Reshaping a nanobody against a long-chain-fatty-acid–CoA ligase

The surface we are looking at combines helices, short strands and the loops between them, and it offers a binder a mixture of oily, aromatic and polar side chains. It belongs to a long-chain-fatty-acid–CoA ligase from Pterygota, the winged insects, and our sequence may be just one domain of the enzyme.

The target: MRAKNFGSGLVSLGLEPSPRSFVGIYSQNCPEWILAEQGAYCYSMVIVPLYDTLGPDACAYIIQQAEIGIVVCEDDAKCNLLLDKAPKCLRKLITMKEIRPATNQRAKNRGIEMLRFEEVERLGAAKNNKEVV

Our binder is a nanobody of 122 residues: QVQLQESGGGLVQAGGSLRLSCAASGTIFRIFIMGWYRQAPGKEREFVATIFSNGSTDYADSVKGRFTISRDNAKNTVYLQMNSLKPEDTAVYYCAVLALIGRSRRHIRLYWGQGTQVTVSS

Backbone model:
């Protein structure tokens, strides 16, 4: 239920439910990581893991080249790393943990919408978009 | 699973050239990114070059103009042509592949090779 709700939320945020839609995840393994992966799969989307070993420059390059508009991000530190190098195509960050007000302002100054993971789940549950497997 | 086979490393004098190859095999639905990274002793692994599935490439500033990344899609193989080598290029070079596996459930995973040593003597 939660995974489907999250995936439905991604569609509601404007992602086409197709293999051409990429969603980045910048996080260590955790329950939300699995929920995002499973949710995206309910709607035929592709999860792009942004691994720490690649570094922030490589992660920004991947975001730019794949034109990734939405990244699910673990915490405040990882959000700031992405904001340091933010490609113009990055429009939304979905956060798992609490984010400092200063970080929210940085995102706003760059035209990037910040959403809580649970907020996306609620949006998806309300819209109840039909799965595309 | 994806397996990476690297080759082409070795010892070369400054100003020389080497060509690295990395062949990806296994249950691969689609390759998203192929690239090269390197790690010198006591340093963190750093980006060298990337080639995207659409053919786009990018290079670290330190290697632009000297290194060329290319790929053979039929063989799932990426190459790194390294010219005008400098002692500062000495490192273990790692192939990296982001690949979609699993046809019915699309799973993207990052795979690394075991590395190939490149040593550039003065």
């Amino acid at each position: 239920m939660r995974a489907k709700n999250f995936g439905s939320g991604l569609v509601s945020l404007g992602l086409e439910p197709s293999p051409r839609s990429f969603v980045g995840i910048y996080s260590q393994n955790c329950p939300e990581w699995i929920l995002a992966e499973q949710g995206a799969y309910c709607y035929s989307m592709v999860i792009v893991p942004l691994y720490d070993t690649l570094g922030p420059d490589a992660c920004a390059y991947i975001i730019q080249q794949a034109e990734i508009g939405i990244v699910v991000c673990e915490d405040d530190a990882k959000c700031n790393l992405l904001l340091d190098k933010a490609p113009k195509c990055l429009r939304k960050l979905i956060t798992m943990k609490e984010i400092r007000p200063a970080t929210n302002q940085r995102a706003k100054n760059r035209g990037i919408e910040m959403l809580r993971f649970e907020e996306v789940e609620r949006l998806g549950a309300a819209k109840n978009n039909k799965e595309v497997v | 699973q994806v397996q990476l086979q690297e080759s082409g490393g070795g010892l070369v004098q400054a100003g020389g050239s080497l060509r690295l190859s990395c062949a990806a095999s296994g249950t691969i639905f689609r390759i998203f990114i192929m690239g090269w990274y390197r790690q010198a002793p006591g340093k963190e692994r750093e980006f060298v070059a990337t080639i995207f599935s659409n053919g786009s490439t990018d290079y670290a500033d330190s290697v632009k103009g000297r290194f060329t990344i290319s790929r053979d899609n039929a063989k799932n193989t990426v190459y790194l042509q390294m010219n005008s080598l400098k002692p500062e290029d000495t490192a273990v070079y790692y192939c990296a592949v982001l690949a979609l596996i699993g046809r019915s459930r699309r799973h993207i995973r990052l795979y690394w090779g075991q590395g190939t040593q490149v040593t550039v003597s003065s």

Residues are numbered sequentially along each chain, without an antibody numbering scheme. Every structure and every change in binding here is computed, not measured. The starting nanobody has no reliably predicted position on the target. It is our first running best, and each round modifies whichever design holds that title.

Round 1. We begin with F32T/I108F, in the binder's CDR1 and CDR3 loops. With no dependable model of the complex, neither old residue has contacts we can name. The pair is predicted to leave binding about as it is. The variant still finds no settled position, so there is no interface to interpret, and we keep the starting design.

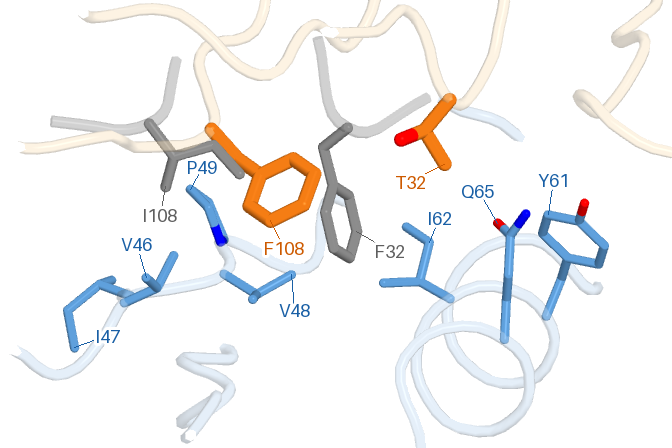
F32T/I108F near target V46 to P49, Y61, I62 and Q65, with old side chains gray, new ones orange and target residues blue. Dashes in these pictures mark polar contacts in a single prediction; the text goes by what most predictions agree on, which may be fewer bonds.

Round 2. Next comes F32L/I108Y, at the same positions, again with no known contacts to lose. This variant is expected to gain affinity, and it becomes the running best. Binder L32 now rests against target A66. Binder Y108 lies across target V46 and V48, and its backbone hydrogen-bonds to that of I47. A ring covering exposed valines plausibly helps anchor CDR3 along this strand, though the two substitutions share the credit.

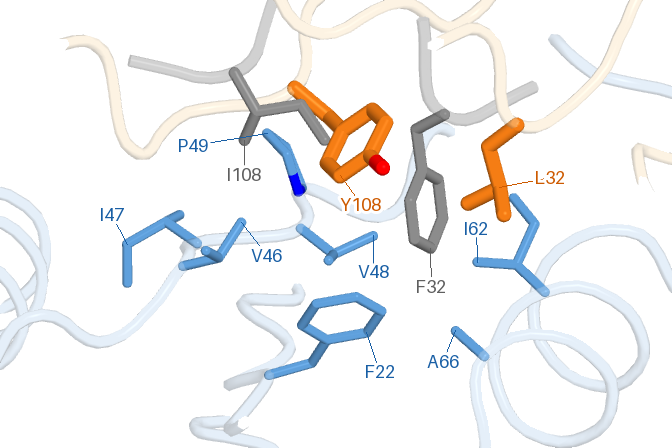
F32L/I108Y, with target F22, V46 to P49, I62 and A66.

Round 3. Now we try N54S/Y108I. Binder N54, in CDR2, hydrogen-bonds to target Q65, while Y108 sits on the strand. The model treats this as a strongly affinity-reducing change, and we discard it. The nanobody can no longer be placed reliably. Isoleucine may cover the valines less well than a ring does, but we cannot separate that from the change at 54.

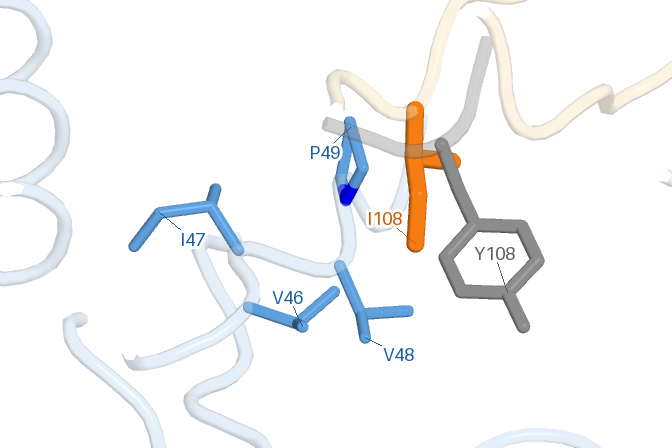
Y108I, with target V46, I47, V48 and P49.

Round 4. Consider I33M/D58Y. In CDR1, binder I33 touches target L54 and I62; in CDR2, D58 has no lasting partner. The pair yields a much tighter predicted binder, and we carry it forward. M33 keeps only I62, while Y58 leans on target Y61 and hydrogen-bonds to Q64 and Q65.

The interface also shifts elsewhere. Binder F47 reaches target Y61, R105 reaches Y41, and the backbone of L110 bonds to Y51. Meanwhile, binder R106 lets go of target Y41 and I47, and H107 loses a hydrogen bond to E37. Putting a ring against the helix is an appealing explanation for the gain, but M33 may contribute too.

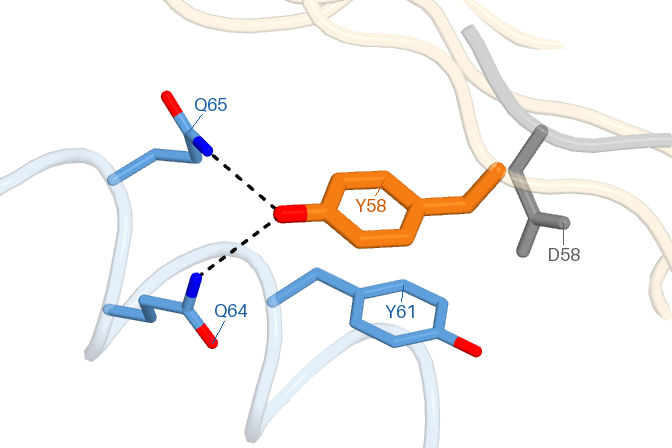
D58Y, with target Y61, Q64 and Q65.

Round 5. We turn to L98V/L110K, both in CDR3. Binder L98 contacts target I62, and L110 nestles against Y51 and L54, with its backbone bond to Y51. After these substitutions the predicted affinity is far lower, and we keep both leucines. No trustworthy complex emerges. Valine may fall short of I62, lysine may put a charge on an oily patch, or both.

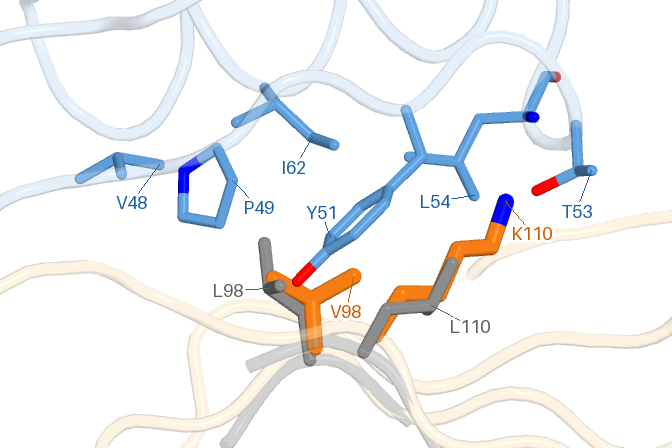
L98V/L110K laid onto the earlier design's pose, with target V48, P49, Y51, T53, L54 and I62.

Round 6. The next pair is L32I/F52D. Binder L32 meets target A66, and F52, in CDR2, spreads over Y61, I62 and Q65. Grafting these onto the running best greatly loosens its modelled grip, so we drop them. Again the nanobody has no clear placement. Trading a broad ring for a small charged group probably costs hydrophobic contact, although L32I is not tested alone.

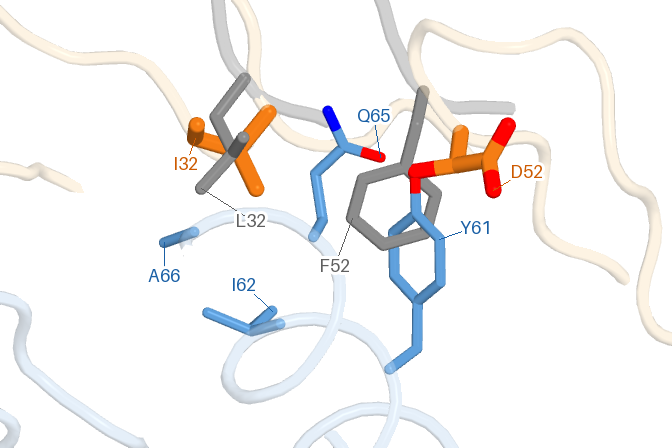
L32I/F52D, with target Y61, I62, Q65 and A66.

Round 7. Here we make Y108F/L110I, replacing the binder residues that cover target V46 and V48, and Y51 and L54. The prediction leaves binding essentially as it is, and the running best stands. Both newcomers preserve those contacts and the backbone bonds, and F108 also reaches target F22. The tyrosine hydroxyl therefore looks dispensable. That hints that phenylalanine was not the obstacle in round 1, though the rest of the binder differed then.

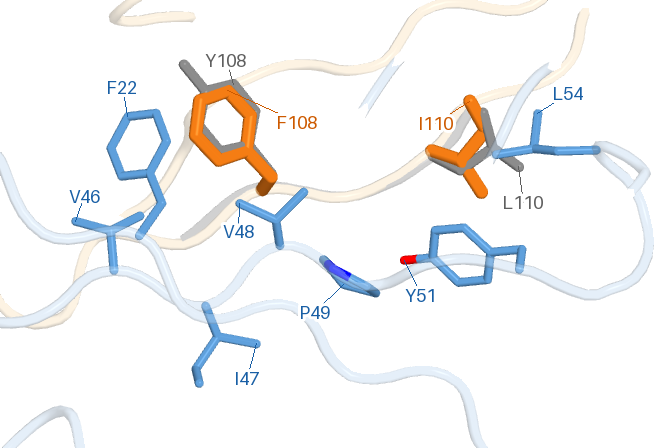
Y108F/L110I, with target F22, V46 to P49, Y51 and L54.

Round 8. Now a single substitution, H107R, in CDR3. The binder's histidine only grazes target Y41, V46 and I47. The variant is predicted to gain affinity, and it becomes the running best. R107 lies along target E37, I47 and P49 and forms a salt bridge with E37. Binder R106 recovers target Y41 and its backbone bond to I47, while R105 gives up Y41. The gain belongs to this substitution, probably because arginine fills the site more snugly; how much its charge matters is not settled by this comparison.

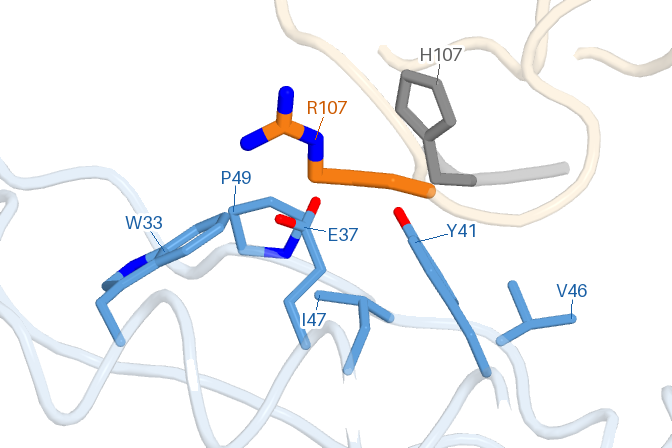
H107R, with target W33, E37, Y41, V46, I47 and P49.

Round 9. We move to F52N/L110W. Binder F52 covers target Y61, I62 and Q65, and L110 sits against Y51 and L54. In the model this is a strongly affinity-reducing pair, and we set it aside. N52 offers just a hydrogen bond to Q65. W110 keeps Y51 and L54, adds I62, and bonds to the backbone of P49 in place of the bond to Y51.

Binder M33 and S56 pick up target Y61, but F47 loses it, and the bonds from binder N54 to Q65 and Y58 to Q64 disappear. As in round 6, losing the ring at 52 is a likely cause, though the bulky tryptophan could also displace the binder.

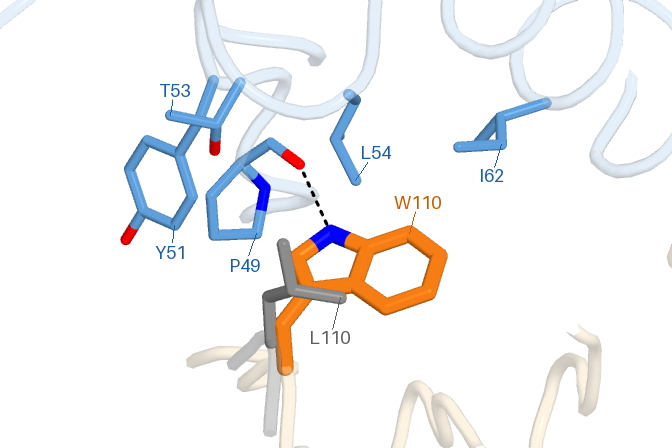
L110W, with target P49, Y51, T53, L54 and I62.

Round 10. Next is Y108I/R109E. Binder Y108 holds the strand from target V46 to V48, while R109 only brushes Y51. The result is a far looser predicted binder, which we do not keep. Its position on the target becomes uncertain, as it has been in every design with isoleucine at 108. That pattern suggests the ring matters, although reversing the charge at 109 may hurt too.

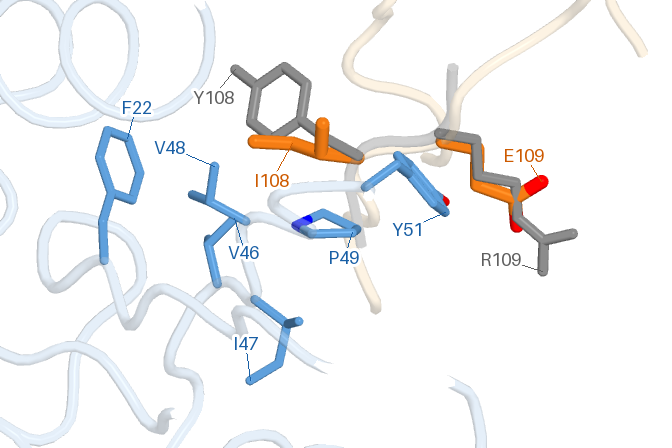
Y108I/R109E, with target F22, V46 to P49 and Y51.

Round 11. We try Y58W alone. The binder's tyrosine rests on target Y61 and Q65 and hydrogen-bonds to Q64 and Q65. After the substitution, computed affinity is much lower, so tyrosine stays. W58 contacts target D57, A58 and Y61, leaving both glutamines. Binder F47 loses Y61, while L98 gains Y51. The larger ring apparently cannot sit where tyrosine does, and it may disturb F47.

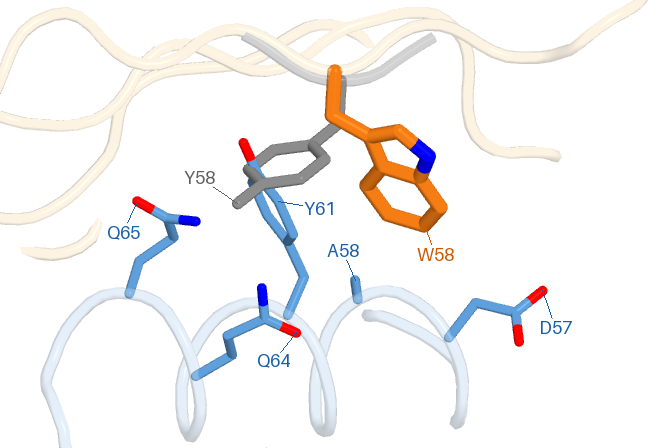
Y58W, with target D57, A58, Y61, Q64 and Q65.

Round 12. Now take Y58V/R105L. Binder Y58 spans target Y61, Q64 and Q65, and R105, in CDR3, skims V46. Grafting these on sharply loosens the predicted grip, and the running best is unchanged. V58 reaches only Y61, and L105 has no persistent partner. Once more, binder F47 loses Y61 and L98 gains Y51. Since R105 had so little contact, the likelier cause is that valine is too small.

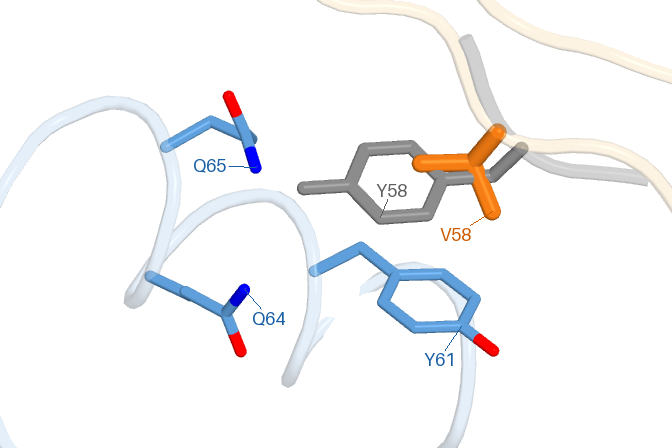
Y58V, with target Y61, Q64 and Q65.

Round 13. The pair N54V/Y58F replaces binder residues that hydrogen-bond to target Q65 and, for Y58, to Q64 as well. It is predicted to leave binding about the same, and we stay with the running best. V54 scarcely meets Q65. F58 makes no hydrogen bonds but still covers Y61 and Q65, and binder L98 gains Y51. So the fit of the ring at 58 seems to matter more than these bonds. Tolerance at 54 also points toward Y108I as the trouble in round 3.

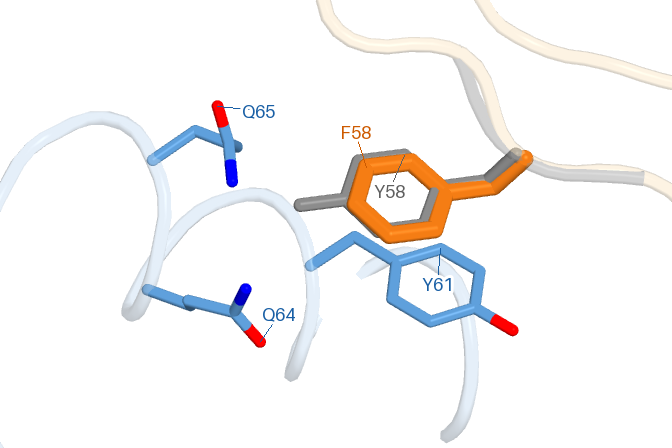
Y58F, with target Y61, Q64 and Q65.

Round 14. Consider T50N/R106S. Binder T50, in CDR2, lightly touches target Y61; R106 contacts Y41 and pairs its backbone with that of I47. The variant is expected to keep roughly the same affinity, and it is not adopted. N50 stays marginal, near A58 and Y61, and S106 preserves the arginine's contacts. Binder F47 gains target A58, while M33 loses I62 and L110 loses its bond to Y51. Position 106 probably works largely through its backbone, which serine supplies equally well.

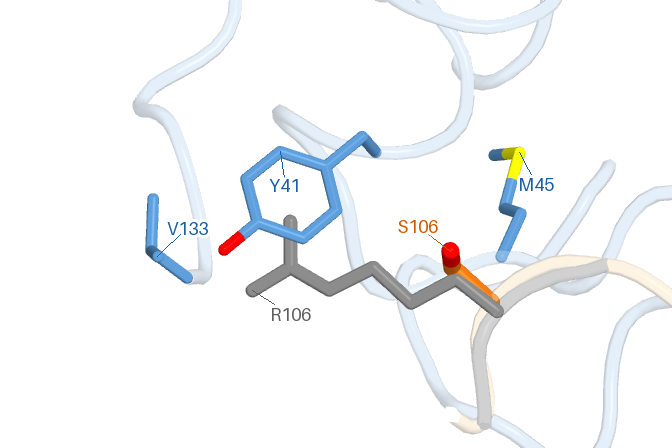
R106S, with target Y41, M45 and V133.

Round 15. We make R107I, where the binder's arginine lies against target E37, I47 and P49 and forms the salt bridge. The predicted change is about affinity-neutral, so arginine stays. I107 gives up E37, keeps I47 and P49, and adds W33. Binder L98 gains target Y51, and the backbone bond to Y51 passes from L110 to Y108. Hydrophobic contact can apparently stand in for the salt bridge, which suggests that filling this site is what counts.

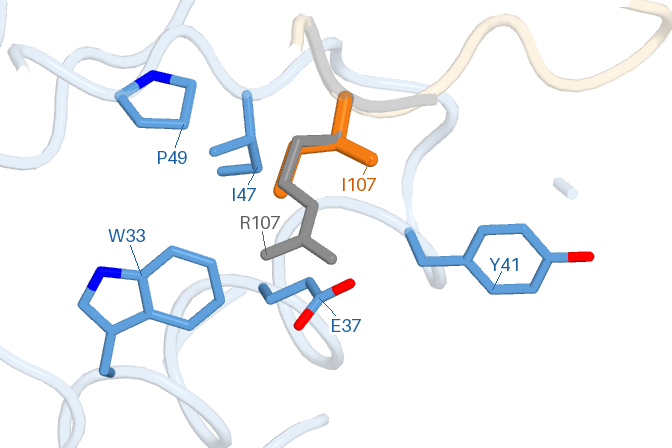
R107I, with target W33, E37, Y41, I47 and P49.

The best design overall is the one from round 8, carrying F32L/I33M/D58Y/H107R/I108Y. It is predicted to bind far better than the start, with a confidently modelled interface.

Its sequence: QVQLQESGGGLVQAGGSLRLSCAASGTIFRILMMGWYRQAPGKEREFVATIFSNGSTYYADSVKGRFTISRDNAKNTVYLQMNSLKPEDTAVYYCAVLALIGRSRRRYRLYWGQGTQVTVSS

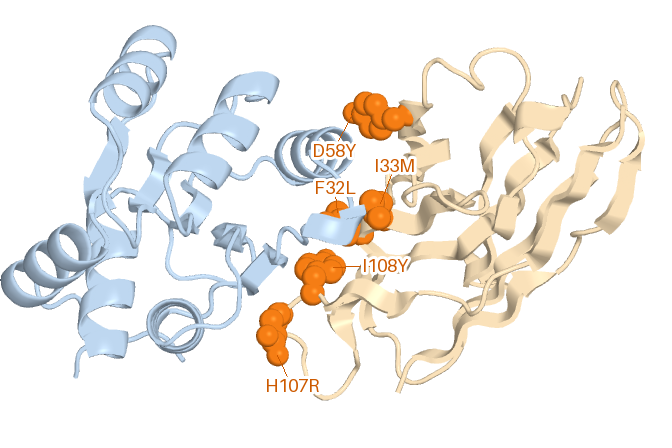
The whole final complex, with the target pale blue, the binder pale orange and side chains that differ from the start as orange spheres.

So what does this target want? The predictions favor covering two neighbouring surfaces. On the helix bearing target Y61, I62 and Q65, they favor phenylalanine at binder 52 and tyrosine or phenylalanine at 58. Binder L32, M33, F47 and L98 surround these with hydrophobic contacts, though none is tested alone.

Along the target strand from V46 to P49, they favor backbone pairing with I47, tyrosine or phenylalanine at binder 108, and arginine or isoleucine at 107. Leucine or isoleucine at binder 110 suits target Y51 and L54, and framework residues Y37 and W112 meet target L54 and T53. Binder positions 50, 54 and 106 appear more forgiving.

The clearest thing to avoid is tryptophan at 58. On evidence from paired substitutions, the predictions also disfavor valine at 58 or 98, small polar residues at 52, isoleucine at 108, and lysine or tryptophan at 110. Throughout, they seem to reward a well-fitting side chain more than any particular side-chain hydrogen bond or salt bridge.